A phenylalanine on one of the helices of this bacterial acyl-CoA thioesterase sits among tyrosines, next to the open edge of a beta sheet. That aromatic patch and sheet edge form the site for an 81-residue minibinder. All structures and binding effects here are computed, not measured.

Target sequence: MTDKAASSTTFRVRYQETDQMGFVYYGNYFTWFEVGRTELFRAAGLPYTMMEEQGIYLPVTHAECNYKSSCKYDDLVTVVTGIEKITPVRIQFYYRVLAGDDRVLASGSTTHAFIDSSGRPVNLAKKAPVLWSKIQEIV

Starting binder: MKEILPENLDFELLDEELKKYTEVEKVEMFYDPDKDYVIAIFTLKNGEKVMIIIMRDGTVRVFRFKDGKMTFDLVSPEKKN

A model of the two together, with the target as the first chain:
């Protein structure tokens, strides 16, 4: 019955995130995606550190960013993050990067596999059924 | 085992190579866990594609394509084994 699928995080673009012309580096949007998914899980009571203490890790296997409009030093940016799809073996997040006036600056996705501390694939529903159940409530 | 992650890549060096192209439309990144490398594909608004392969040892290889033809091939080994 919960309907939360998205989280938002707002910050100002920092100088170190921009090139000499003041525009944000293309790769820095992926750092913003990481903030978004980390905060999504934190807000749901499932911080990444909790999962890692259970020996569950989520390495990225695919990432994509579609750039629509540039942004510059000191612009206000909001990253909206949600879960696009989840199976027992992988999770996919979606992202939208918004300007202060809600224009879409970029969109994207990341896909992650579940692995254990030895780097082997994990079926989350079998390995950590309580964690699996809690993640289903975020979707 | 340390792995290459999209959010931890230093795109600053890669952006310097792409500097003469003012707009990137899309970046796609593929990570193959069995080989410890990342393939990044940049789609530019002028129709060119840039494929960058980043190896675990820091070796970088850059390919450019226009109209389906490779126009540039650079290997930049920062560290040698």
């Amino acid at each position: 019955m919960t309907d939360k699928a998205a989280s938002s995080t707002t910050f100002r673009v920092r100088y170190q995130e921009t090139d000499q012309m003041g525009f944000v580096y293309y790769g820095n949007y992926f750092t913003w995606f990481e903030v978004g998914r980390t905060e999504l899980f934190r807000a749901a009571g499932l911080p990444y550190t909790m999962m890692e203490e259970q020996g569950i890790y989520l390495p990225v296997t695919h990432a994509e960013c579609n750039y629509k409009s540039s942004c510059k030093y000191d612009d206000l940016v909001t990253v909206v993050t949600g879960i696009e799809k989840i199976t027992p073996v992988r999770i996919q997040f979606y992202y939208r990067v918004l300007a202060g006036d809600d224009r879409v600056l970029a969109s994207g996705s990341t896909t992650h596999a579940f692995i254990d501390s030895s780097g082997r694939p994990v079926n989350l529903a079998k390995k950590a059924p309580v964690l699996w159940s809690k993640i289903q409530e975020i979707v | 085992m340390k792995e290459i992650l999209p959010e931890n890549l230093d795109f600053e060096l890669l952006d310097e190579e792409l500097k003469k192209y003012t707009e990137v439309e899309k970046v796609e990144m593929f990570y193959d866990p069995d080989k410890d490398y990342v393939i990044a594909i940049f789609t530019l608004k002028n129709g060119e594609k840039v494929m960058i392969i980043i190896m675990r040892d820091g070796t970088v290889r850059v390919f450019r394509f226009k109209d389906g033809k490779m126009t540039f091939d650079l290997v930049s080994p920062e560290k040698k084994n």

The binder's first strand pairs with the target's sheet. Binder E25, V27, M29 and Y31 make backbone hydrogen bonds to target Y67, C65, A63 and T61, respectively. Each variant edits the parent sequence, meaning the best binder so far.

## Variant 1: F11->K

Binder F11, in the first helix, has no steady target contact. Could F11->K give the binder a tighter hold?

Result: No, the predicted hold stays similar. The lysine packs against target N28 and hydrogen bonds to it, but this brings no clear gain, and the edit is not kept.

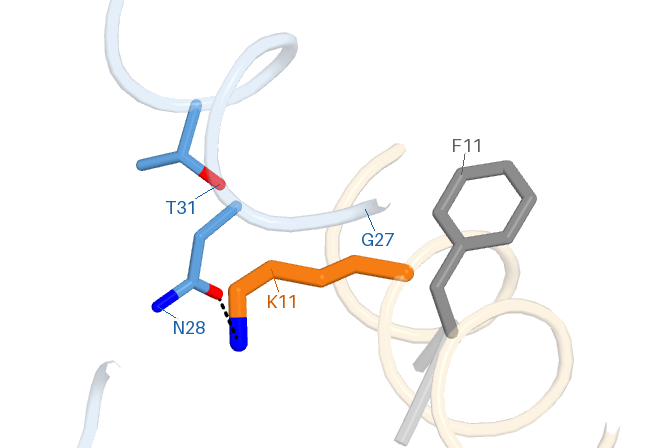
F11->K near target G27, N28 and T31, with the old side chain gray, the new one orange and target residues blue. Each close-up shows one of several predicted models, with close polar atoms joined by dashes; the discussion ignores those that don't recur across predictions.

## Variant 2: E12->R/E25->P

Binder E12 is a helix residue with no lasting contact, while E25 pairs with the backbone of target Y67. Does E12->R/E25->P compromise binding?

Result: Yes, predicted binding is far worse, and no reliable pose emerges. Proline lacks an amide hydrogen and fits strands poorly, so it may disrupt the pairing, though the arginine could also contribute.

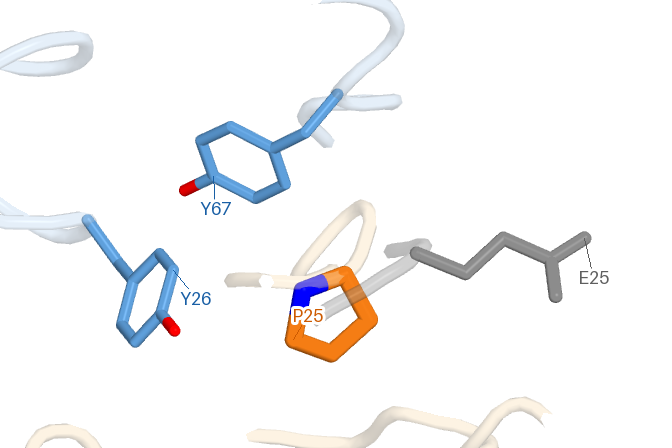
E25->P beside target Y26 and Y67, overlaid on the parent's pose.

## Variant 3: V27->M

The side chain of binder V27 rests against target F30 and Y67. Does V27->M improve complementarity?

Result: No, modelled binding is essentially unchanged. Methionine keeps valine's contacts, probably because it is hydrophobic and flexible. Elsewhere, binder T22 loses a hydrogen bond to target Y26, and binder M29 and Y31 lose packing on target A63 and T61. Valine stays.

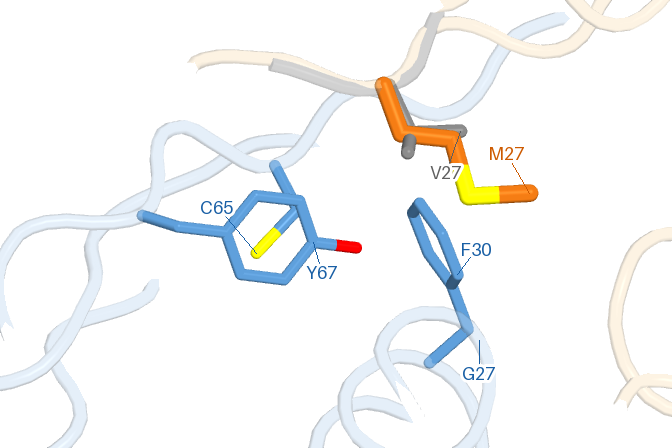
V27->M among target F30, C65 and Y67.

## Variant 4: L5->T/E23->D

In the binder's loops, L5 packs against target V60 and E23 grazes target Y26. Could L5->T/E23->D tighten the hold?

Result: No, the computed hold is similar, so the parent stands. Threonine gives up the contact, while aspartate still grazes target Y26. The leucine's packing on target V60 appears dispensable.

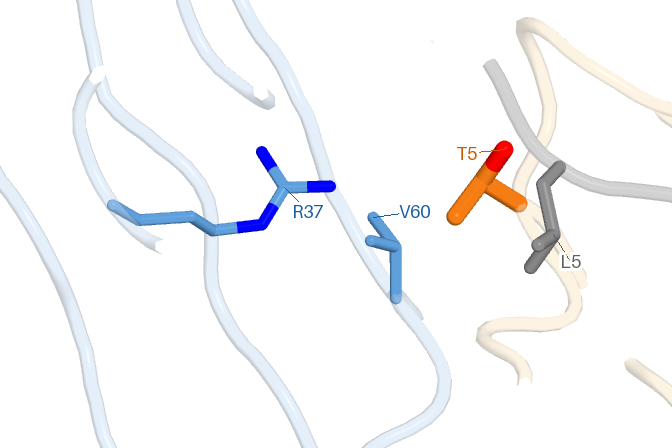
L5->T near target R37 and V60.

## Variant 5: D15->T

Binder D15, in the first helix, only brushes target G27. Does D15->T compromise binding?

Result: Yes, predicted binding is worse. Threonine packs against target Y25, but the binder shifts and its T22 loses the hydrogen bond to target Y26. A beta-branched side chain may sit awkwardly in this helix.

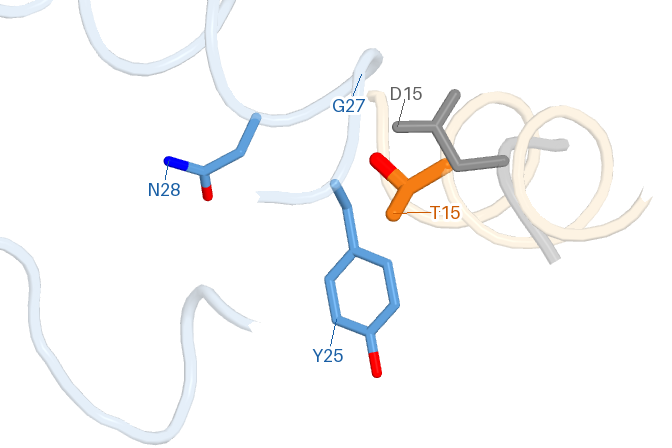
D15->T near target Y25, G27 and N28, with the old binder overlaid on the new pose.

## Variant 6: D15->N

The parent still has D15 lightly touching target G27. Does D15->N improve complementarity?

Result: No, modelled binding is about the same, and aspartate stays. Asparagine has a similar shape and makes the same light contact. Taken with the threonine, this suggests that shape matters more than charge here.

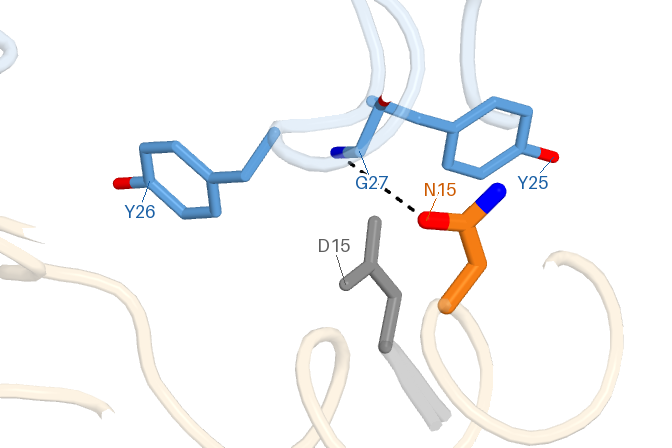
D15->N near target Y25, Y26 and G27.

## Variant 7: V27->R

Binder V27 pairs with the backbone of target C65 and faces the rings of target F30 and Y67. Could V27->R give a tighter hold?

Result: No, the predicted hold is far looser, with no dependable pose. Since methionine is tolerated, the likely problem is burying a large, charged group in a hydrophobic spot.

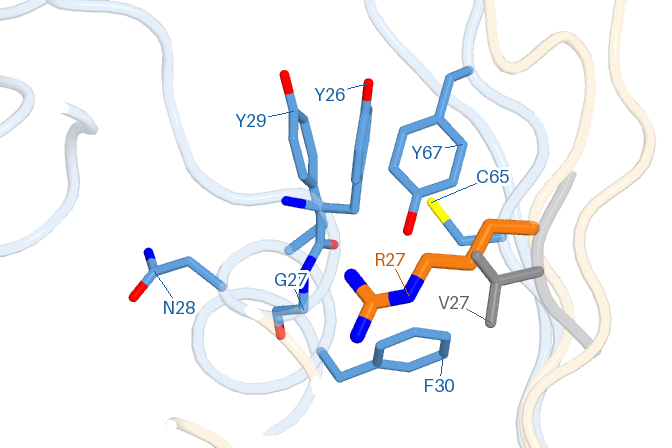
V27->R among target F30, C65 and Y67, overlaid on the parent's pose.

## Variant 8: Y21->V/E25->F

Binder Y21, in a loop, skims target Y26, and E25 bonds to the backbone of target Y67. Does Y21->V/E25->F compromise binding?

Result: Yes, computed binding falls sharply and the pose becomes uncertain. Phenylalanine can still make backbone hydrogen bonds, so the contacts offer no clear explanation. Either edit could be responsible.

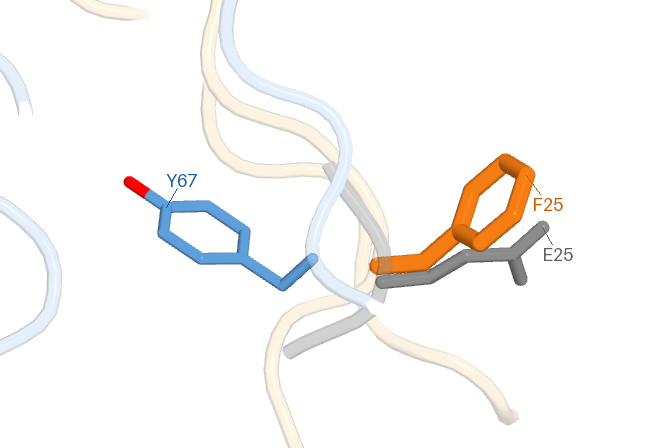
E25->F beside target Y67.

## Variant 9: E28->N/M29->D

Binder E28 lies against the like-charged target E64. Its neighbor M29 packs on target F30 and A63. Does E28->N/M29->D improve complementarity?

Result: No, predicted binding is much worse, with no trustworthy pose. Asparagine should ease the repulsion, but aspartate brings a charge to a hydrophobic patch. That is a plausible cause, although neither edit is tested alone.

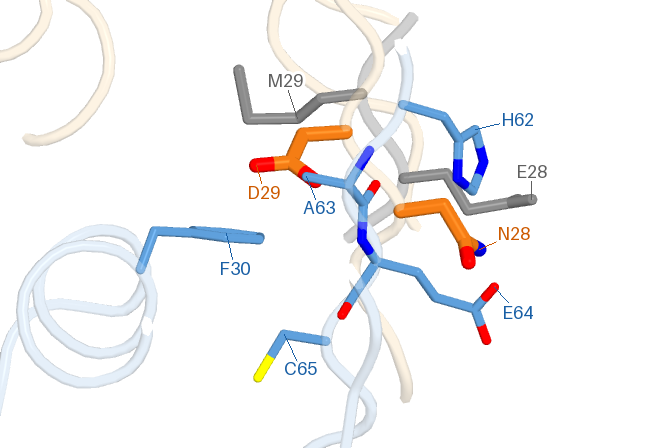
E28->N/M29->D near target F30, A63 and E64, overlaid on the parent's pose.

## Variant 10: V27->F/M29->R

Binder V27 and M29 lie on the same face of the strand, both touching target F30. Could V27->F/M29->R tighten the hold?

Result: No, the modelled hold is far looser, and the binder cannot be placed reliably. The rigid ring may crowd the patch, the arginine may bury a charge, or both.

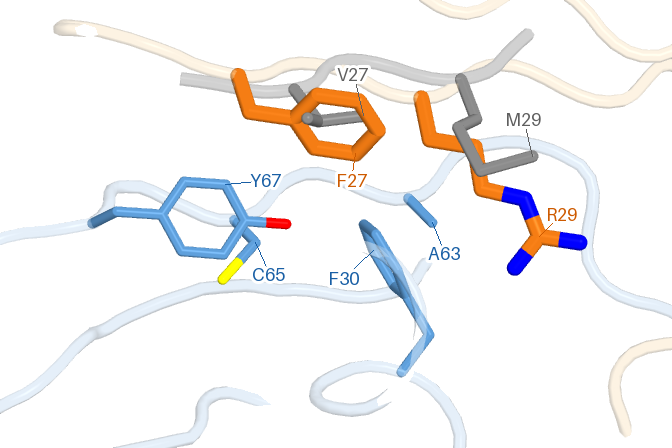
V27->F/M29->R near target F30, A63, C65 and Y67, overlaid on the parent's pose.

## Variant 11: E7->D/F11->Y

Neither the binder's loop residue E7 nor its helix residue F11 steadily touches the target. Does E7->D/F11->Y compromise binding?

Result: No, it roughly matches the parent in predicted binding. Both conservative replacements also lack steady contacts, which probably explains the tie. The parent is retained.

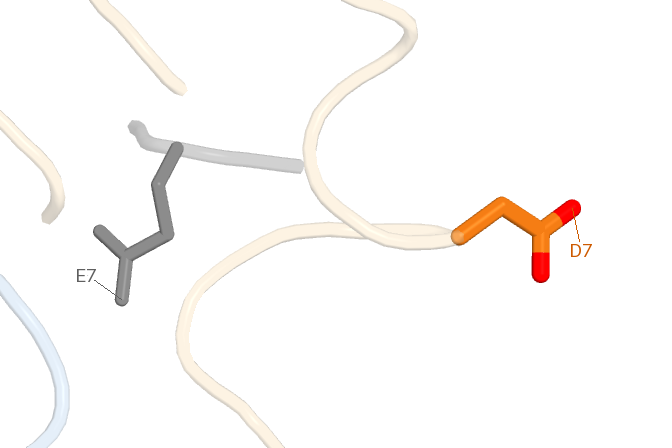
E7->D, with the old binder overlaid on the new pose and no target residue close enough to draw.

## Variant 12: V24->K/V27->Y

Binder V24, just before the strand, packs against target Y26 and Y67. Binder V27 also touches target Y67, along with target F30. Does V24->K/V27->Y improve complementarity?

Result: No, computed binding is far worse, and no convincing pose remains. Two compact hydrophobic side chains become a charged one and a bulky one, and either may fit poorly among the target's rings.

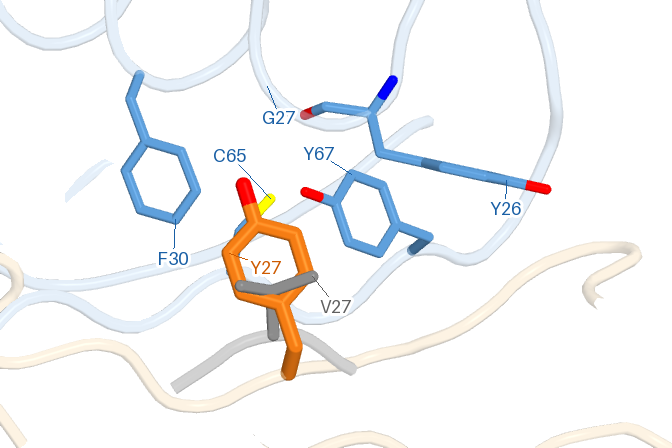
V27->Y among target Y26, F30 and Y67, overlaid on the parent's pose.

## Variant 13: M1->S/L9->Q

Binder M1, at the start of the chain, and L9, in the first helix, make no steady target contacts. Could M1->S/L9->Q give a tighter hold?

Result: Yes, the predicted hold is tighter, and this variant becomes the parent sequence. Serine has no steady partner, glutamine just brushes target V60, and binder Y31 loses its packing on target T61. These contacts do not explain the gain, and neither edit can be credited alone.

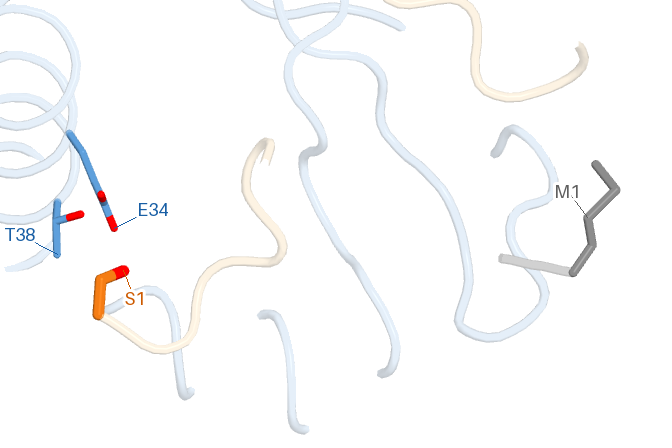
M1->S near target E34 and T38, with the old binder overlaid on the new pose.

## Variant 14: Y21->L

Binder Y21 makes only a glancing contact with target Y26. Does Y21->L compromise binding relative to the new parent?

Result: Yes, predicted binding is far worse, with no reliable pose. So light a contact hardly accounts for this. The tyrosine may instead support the loop leading into the strand, which would also fit the loss with Y21->V/E25->F.

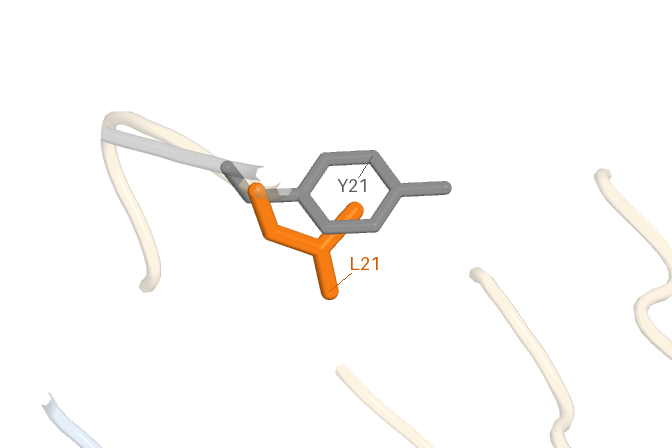
Y21->L, with no target residue close enough to draw.

## Variant 15: I4->L/V24->A

Binder I4, in a loop, has no lasting contact. Binder V24 packs against target Y26 and Y67 and now also makes a backbone hydrogen bond to target Y26. Does I4->L/V24->A improve complementarity?

Result: No, modelled binding worsens greatly and the pose is uncertain. Alanine may be too small to pack against both tyrosines, though an effect of the leucine cannot be excluded.

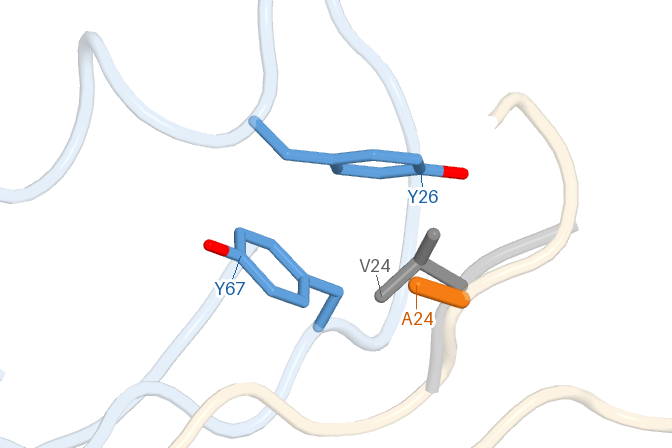
V24->A beside target Y26 and Y67.

## Variant 16: Y31->F

Binder Y31 pairs with the backbone of target T61 but no longer packs against it. Could Y31->F give a tighter hold?

Result: Yes, the predicted hold is far tighter, and the edit is kept. Phenylalanine preserves the backbone pairing and packs on target V60 and T61. Binder F11 also gains packing on target G27 and F30, while binder K26 loses its packing on target E64. Without the polar hydroxyl, the ring probably settles more easily against this largely nonpolar surface.

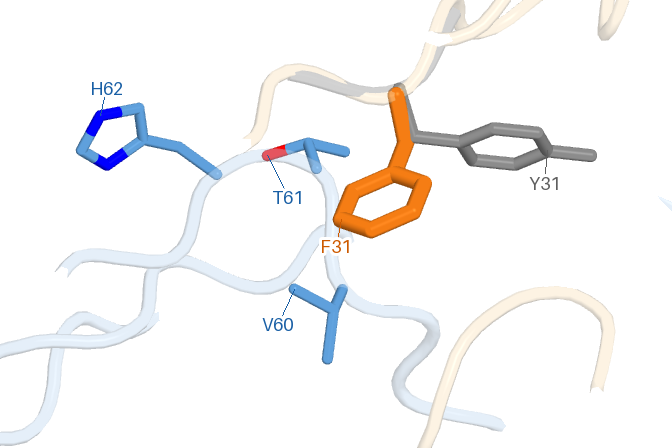
Y31->F beside target V60, T61 and H62.

## The resulting binder

The best design carries M1->S/L9->Q/Y31->F. It is predicted to bind far better than the starting binder, with a confidently modelled interface.

Final sequence: SKEILPENQDFELLDEELKKYTEVEKVEMFFDPDKDYVIAIFTLKNGEKVMIIIMRDGTVRVFRFKDGKMTFDLVSPEKKN

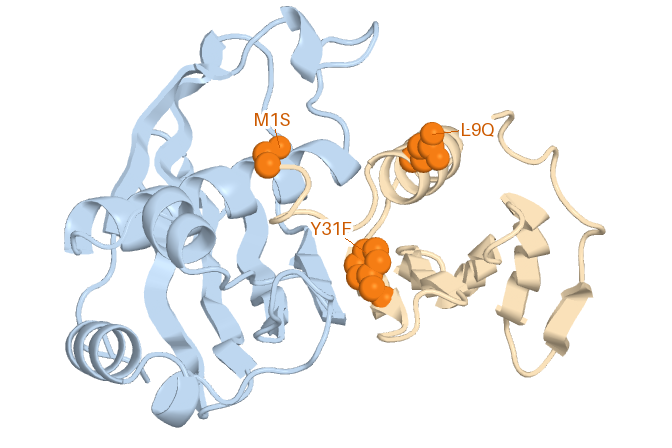
The final complex, with the target pale blue, the binder pale orange and the changed side chains as orange spheres.

## What this target wants

The predictions favor a binder strand that extends the target's sheet, with positions 25, 27, 29 and 31 pairing with target Y67, C65, A63 and T61. Hydrophobic side chains cover the adjoining aromatic patch: valine at 24 against target Y26 and Y67, valine or methionine at 27 against target F30 and Y67, and methionine at 29 against target F30. At 31, phenylalanine is strongly preferred to tyrosine.

Beyond the strand, the predictions favor keeping tyrosine at binder position 21, aspartate or asparagine at 15, and serine at 1 together with glutamine at 9. They argue against arginine at 27, leucine at 21 and threonine at 15. Proline or phenylalanine at 25, aromatic rings at 27, charges at 24 or 29, and alanine at 24 also look risky, though each appears only alongside another edit.